The target was sulfurtransferase complex subunit TusC.

Target sequence: MKKIAIVITSPPHGTAKGREALDAALSLSDLNEVSLFFIGDGIYHLLPNQQPDKILARDYIVTFGVLELYDIEQCYICENDMINLPEGNRVIPVITLDQNTFSLKLHQSDHILTF

Starting minibinder: PSERIRRLAARMRRILQRLREEAEELGEPVSVTLYDKDGNELARLTMNPDIVYSDEDIDDFLDAFEDVLRDLQS

This is the structural model for those sequences.
Amino acid sequence: MKKIAIVITSPPHGTAKGREALDAALSLSDLNEVSLFFIGDGIYHLLPNQQPDKILARDYIVTFGVLELYDIEQCYICENDMINLPEGNRVIPVITLDQNTFSLKLHQSDHILTF
Amino acid sequence: PSERIRRLAARMRRILQRLREEAEELGEPVSVTLYDKDGNELARLTMNPDIVYSDEDIDDFLDAFEDVLRDLQS
């Protein structure tokens, strides 16, 4: 089965790129194995209550919760980025990989779509 | 599979149109890029807020996106 990786590099606030990446992932999951890779400021999508306007941010973050319903369970972050996240609840389950394994997983995808 | 590819491309078109609107609203460029597994760029759409775009730029990206979808289905 061929795979497509969706890379999210932008923060959850100030832009809708993360929401559009989610829309793309859900759309592609019908026909393809989809995985998500959170890089840089993208890792902040994993945190609850990040915004002064937290109602909008919370609704957006809850929308990520539908990934499990579409059988998208391959959500990855690099352990080097984990030090930038506070300990606590994540809004979705994520798989933490060391840098080499993260890179290998990304390049095992047949195609990569970066937002 | 042709119908499903067409449907996915239509959804991607709407995504790209919304991102173009965001670039105009924020006054900042927005970019979406496709790569192969080796990291080679297959297509890039950069939506610069200072440029009036036609749908032709989106159509070109979608042609590349459809090729990716056909490869994923093979």

All structures and effects on binding were predicted by computer, with nothing measured experimentally.

The first mutant, R18Y+L34F+S74N, was predicted to be deleterious relative to the starting design. On the binder's first helix, R18 had formed salt bridges with target E20 and D23, while strand residue L34 lay against target L113 and terminal S74 hydrogen-bonded to target K2. The mutant could not be placed reliably, but losing a positive charge beside two carboxylates was a plausible cost.

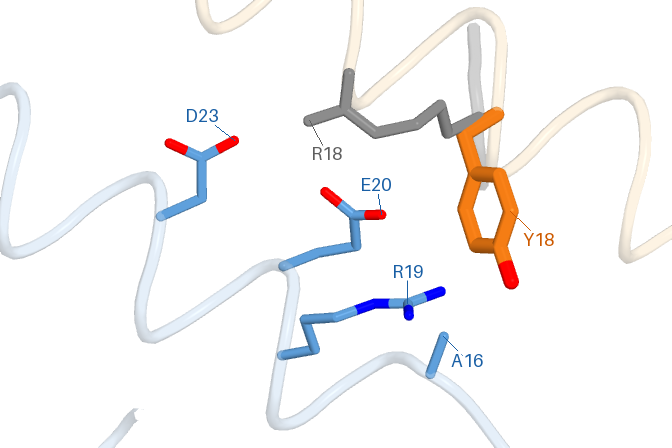
R18Y overlaid on the earlier pose near target A16, R19, E20 and D23, with the old side chain gray, the new one orange and target residues blue. Dashes in these pictures mark polar contacts in a single prediction; the discussion ignores those that don't recur across predictions.

R18H+L19H+V30D also came out as deleterious in the prediction. Besides replacing the same arginine, it put polar groups at L19, which had rested against target K17, E20 and F115, and at strand residue V30, which had touched target K17. The new geometry was uncertain, and either lost charge pairing or poorer packing could have been responsible.

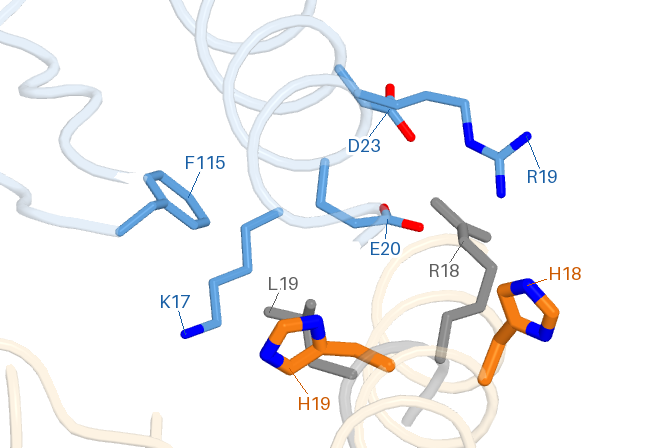
L19H and R18H on the earlier pose, with target K17, R19, E20, D23 and F115.

For E22N+V68S, the predicted effect was deleterious. E22, late in the first helix, had hydrogen-bonded to target T15 and the backbone of A16, and V68 on the second helix had leaned on target H111. Both replacements were smaller and may have fallen short of these partners, though no dependable complex showed this.

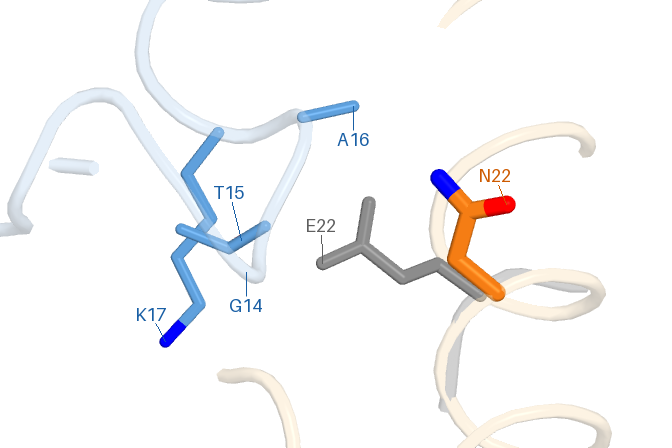
E22N on the earlier pose, beside target G14, T15, A16 and K17.

R4K+Y35H was predicted to be strongly beneficial and became the running best. Early in the first helix, lysine kept the arginine's contact with target L31 and added a salt bridge to target D30. On the strand, histidine gave up the tyrosine's packing against target I112 but preserved the main-chain hydrogen bond to it. The new ion pair may have helped, but neither mutation was tested alone.

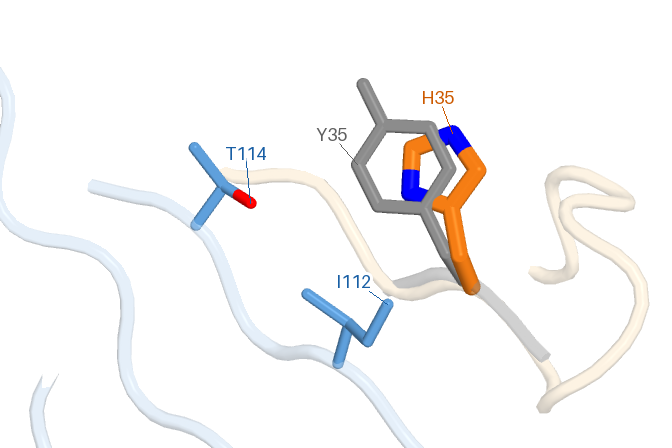
Y35H beside target I112 and T114.

Built on that design, L19Y+Q73I+S74W was computed to be strongly deleterious. Tyrosine may have crowded the leucine's site by target K17, E20 and F115. At the binder's C-terminus, hydrophobic residues replaced Q73 and S74, which had hydrogen-bonded to target N32 and K2, respectively. No trustworthy arrangement emerged to distinguish these costs.

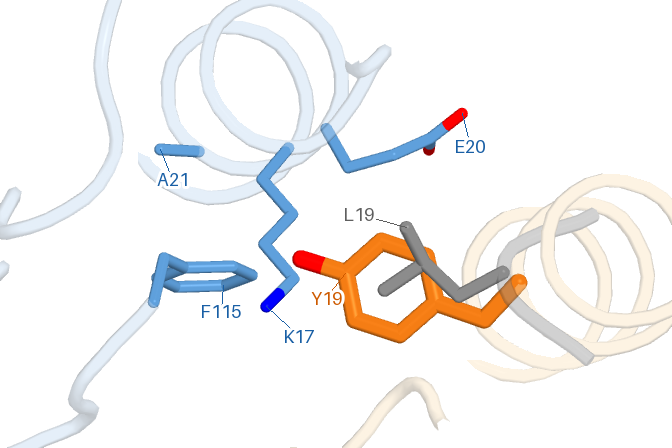
L19Y among target K17, E20, A21 and F115.

The prediction for K4Q+E22K+V68I was likewise strongly deleterious. Glutamine could not retain the salt bridge to target D30, lysine put a hydrogen-bond donor in place of an acceptor by target T15 and A16, and isoleucine added bulk by target H111. With the binding mode unresolved, these explanations remained inferences.

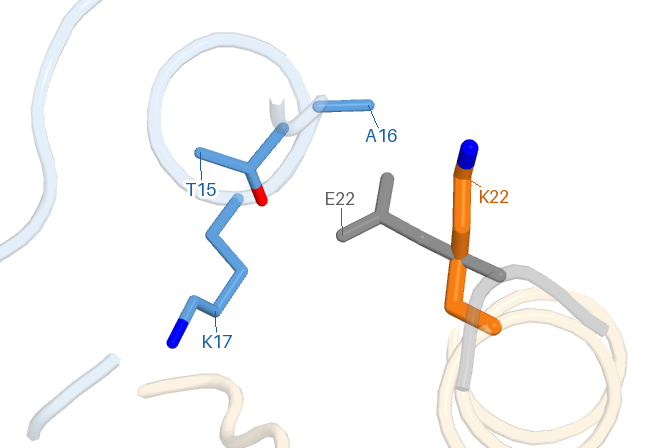
E22K superposed on the earlier pose, with target T15, A16 and K17.

I15M+E22T+D71L had a large deleterious effect in the model. I15 had sat mid-helix against target E20, D23 and A24. D71, on the second helix, had made a salt bridge to target K2 and a hydrogen bond to target H111. The mutant's placement was doubtful, but a leucine side chain could supply neither interaction, and threonine probably lacked the reach of E22.

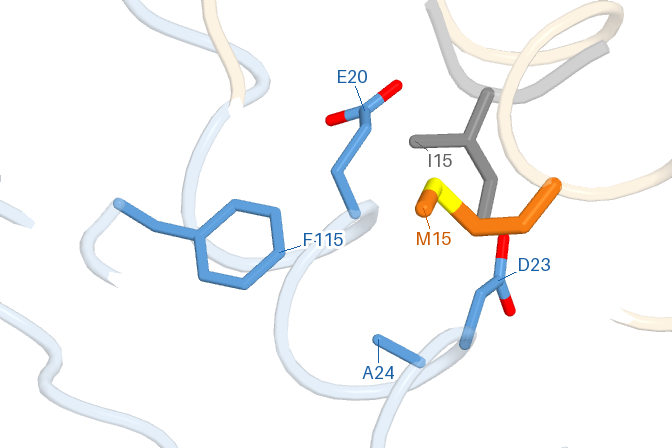
I15M facing target E20, D23, A24 and F115.

R11N+S31E+V32L was predicted to be beneficial and was carried forward as the running best. In the first helix, R11 had formed a salt bridge with target D23 and a hydrogen bond with S27; the compact asparagine hydrogen-bonded to both. On the strand, S31 had only grazed target T114 and F115, whereas E31 gained a backbone hydrogen bond to target K17. L32 met target F115 as valine had, while binder F65 lost its packing against target L28. The contacts singled out no one cause of the gain.

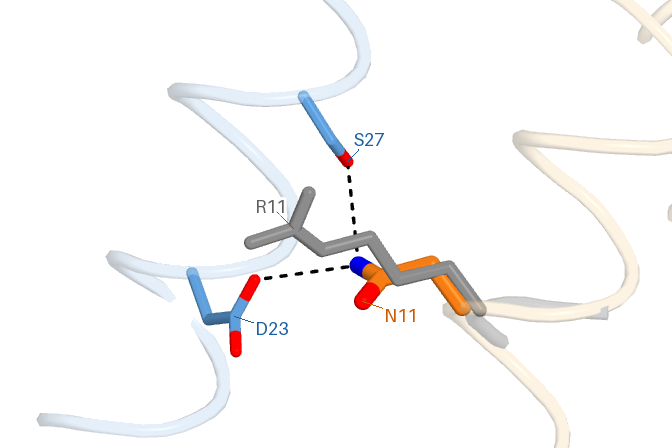
R11N with target D23 and S27.

Against this new running best, E22Q+D71G was predicted to be strongly deleterious. Glutamine preserved the glutamate's contacts with target T15 and A16, but glycine lost the bonds to target K2 and H111. Neighbouring binder L72 also came away from target K2, I4 and N32. Despite fresh packing of binder L32 and F61 on target L113, and of F65 on target L28, the loosened helix end probably dominated.

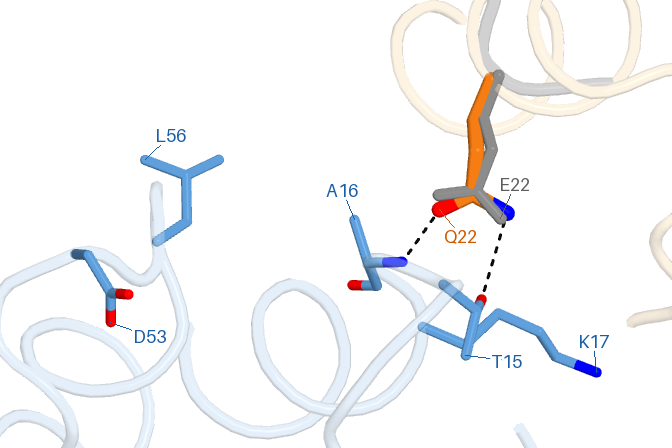
E22Q with target T15, A16, K17, D53 and L56.

L32V+I51V+D57P was neutral in the prediction, so the running best stood. Valine still contacted target F115, and neither loop position 51 nor helical position 57 engaged the target steadily, before or after. The backbone bond from binder E31 to target K17 disappeared, suggesting that neither it nor leucine at 32 was essential.

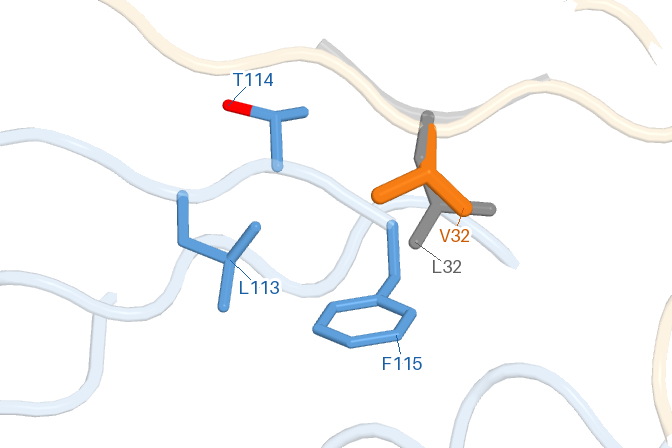
L32V next to target L113, T114 and F115.

A strongly deleterious effect was predicted for H35D+F65E+Q73S. H35 had paired through its backbone with target I112, Q73 had touched target L31 and N32, and F65 on the second helix had only brushed target L28 and L113. No clear binding mode emerged. A charge at 65 may have suited neither those leucines nor the binder's own packing.

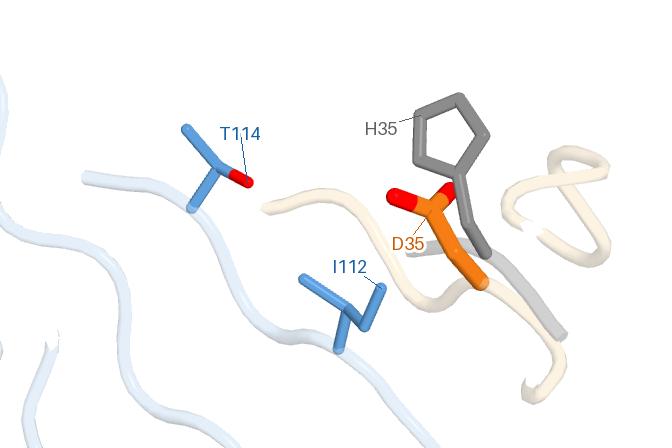
H35D alongside target I112 and T114.

L8F+I15L+R18M was modelled as strongly deleterious too. All three lay along the first helix, where L8 had nestled against target S27, L28 and L31. The complex was uncertain, but reshaped side chains at 8 and 15 may have fitted the target helix poorly, and methionine could not replace the salt bridges to target E20 and D23.

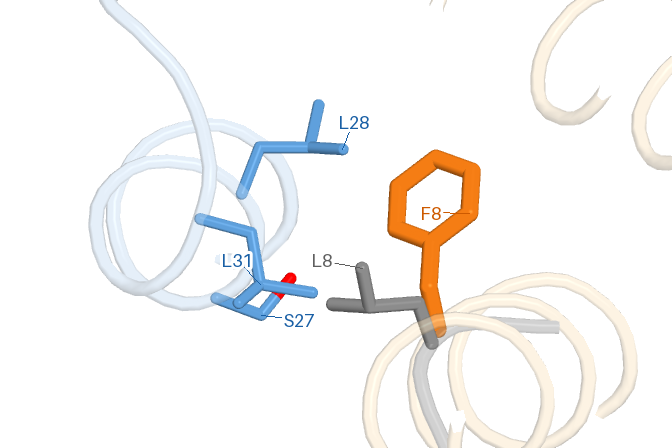
L8F placed on the earlier pose, by target S27, L28 and L31.

With R18D+F61W+D71W, the computed outcome was strongly deleterious. Aspartate would be expected to repel target E20 and D23, and tryptophan at 71 removed the charge that had paired with target K2. Binder F61 had scarcely reached target L113, and without a reliable structure the effect of enlarging it was unclear.

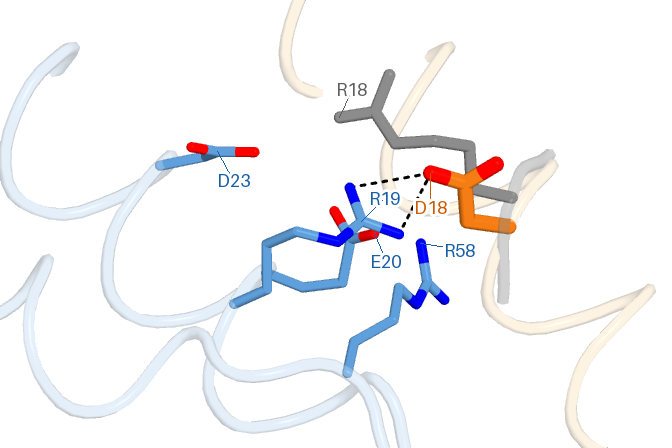
R18D near target R19, E20, D23 and R58.

V30T+F65N was predicted to be strongly deleterious. V30 had packed against target K17, and F65 had been marginal to the interface, so the old contacts hardly explained so large a drop, and the new ones could not be assigned. Making both positions polar may have disturbed the binder's own fold.

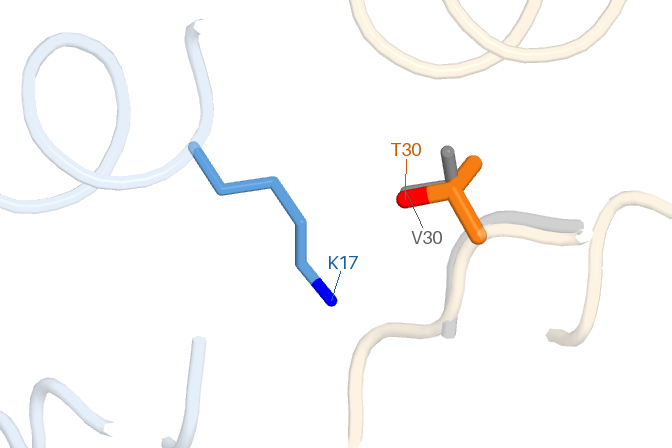
V30T beside target K17.

The model also found I15R+L72Q strongly deleterious. Although acidic target residues lay nearby, arginine may have been too large for the isoleucine's place over target A24. Glutamine put an amide where leucine had fitted among target K2, I4, N32 and H111. Lost hydrophobic packing was a reasonable reading, though the mutant had no well-defined placement.

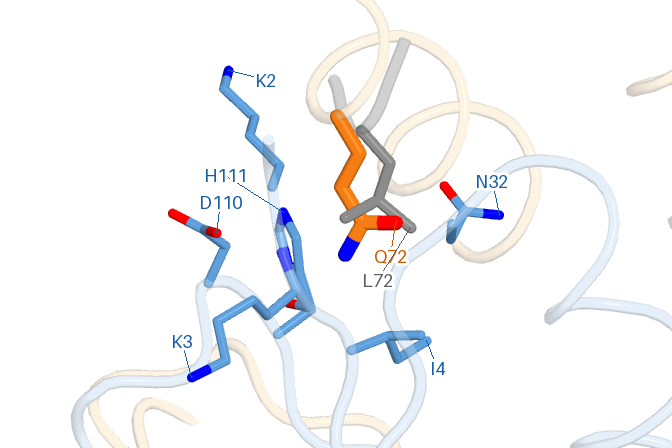
L72Q on the earlier pose, among target K2, K3, I4, N32, D110 and H111.

L34V+Q73E was predicted to be strongly deleterious. Valine still reached target L113, but glutamate lost the glutamine's packing on target L31 and its hydrogen bond to N32. Binder L19 parted from target F115, and the backbone bonds from E31 to target K17 and from D71 to target K2 vanished. Although binder F65 gained contact with target L113, the scattered losses suggested a shift across the interface.

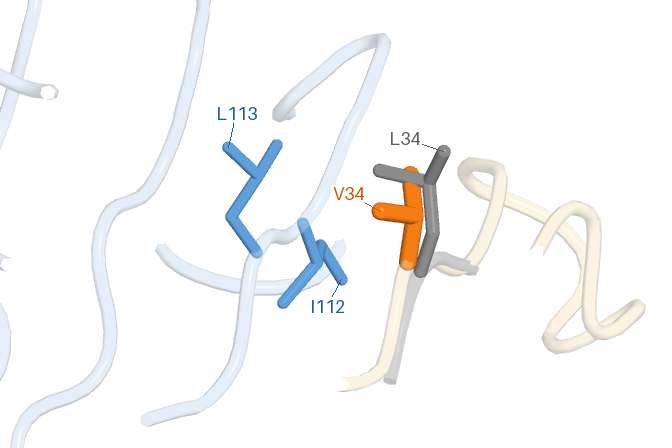
L34V against target I112 and L113.

The best design overall carried R4K+R11N+S31E+V32L+Y35H, a combination predicted to be strongly beneficial relative to the start, and its interface was modelled with confidence.

Final sequence: PSEKIRRLAANMRRILQRLREEAEELGEPVELTLHDKDGNELARLTMNPDIVYSDEDIDDFLDAFEDVLRDLQS

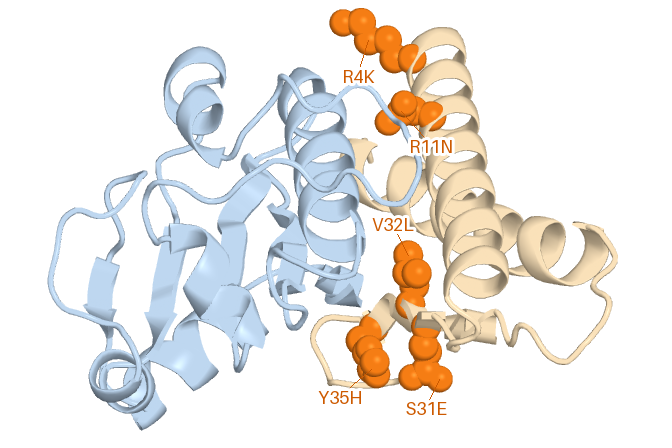
The final complex, with the target pale blue, the binder pale orange and side chains that differ from the start as orange spheres.

Against TusC, the predictions favored a first helix combining aliphatic packing with well-placed polar groups. Binder L8, I15 and L19 covered the target helix from K17 to L31, R18 paired with target E20 and D23, and E22 hydrogen-bonded to target T15 and A16. A small amide at 11 and lysine at 4 accompanied the gains, although the lysine's salt bridge was absent from the final model.

Along the strand, the favored designs used the backbone at 33, 35 and 37 to pair with target T114, I112 and D110. They kept hydrophobic side chains at 30, 32 and 34, with either valine or leucine at 32. On the second helix, they retained V68 and L72 for packing, an acid at 71 for target K2, and a neutral amide at 73 for target L31 and N32. Since every mutant combined changes, the warnings for single positions were tentative: the predictions argued against removing the charges at 18 or 71, enlarging the first helix's aliphatic residues, or making positions 15, 19, 30, 65 or 72 polar.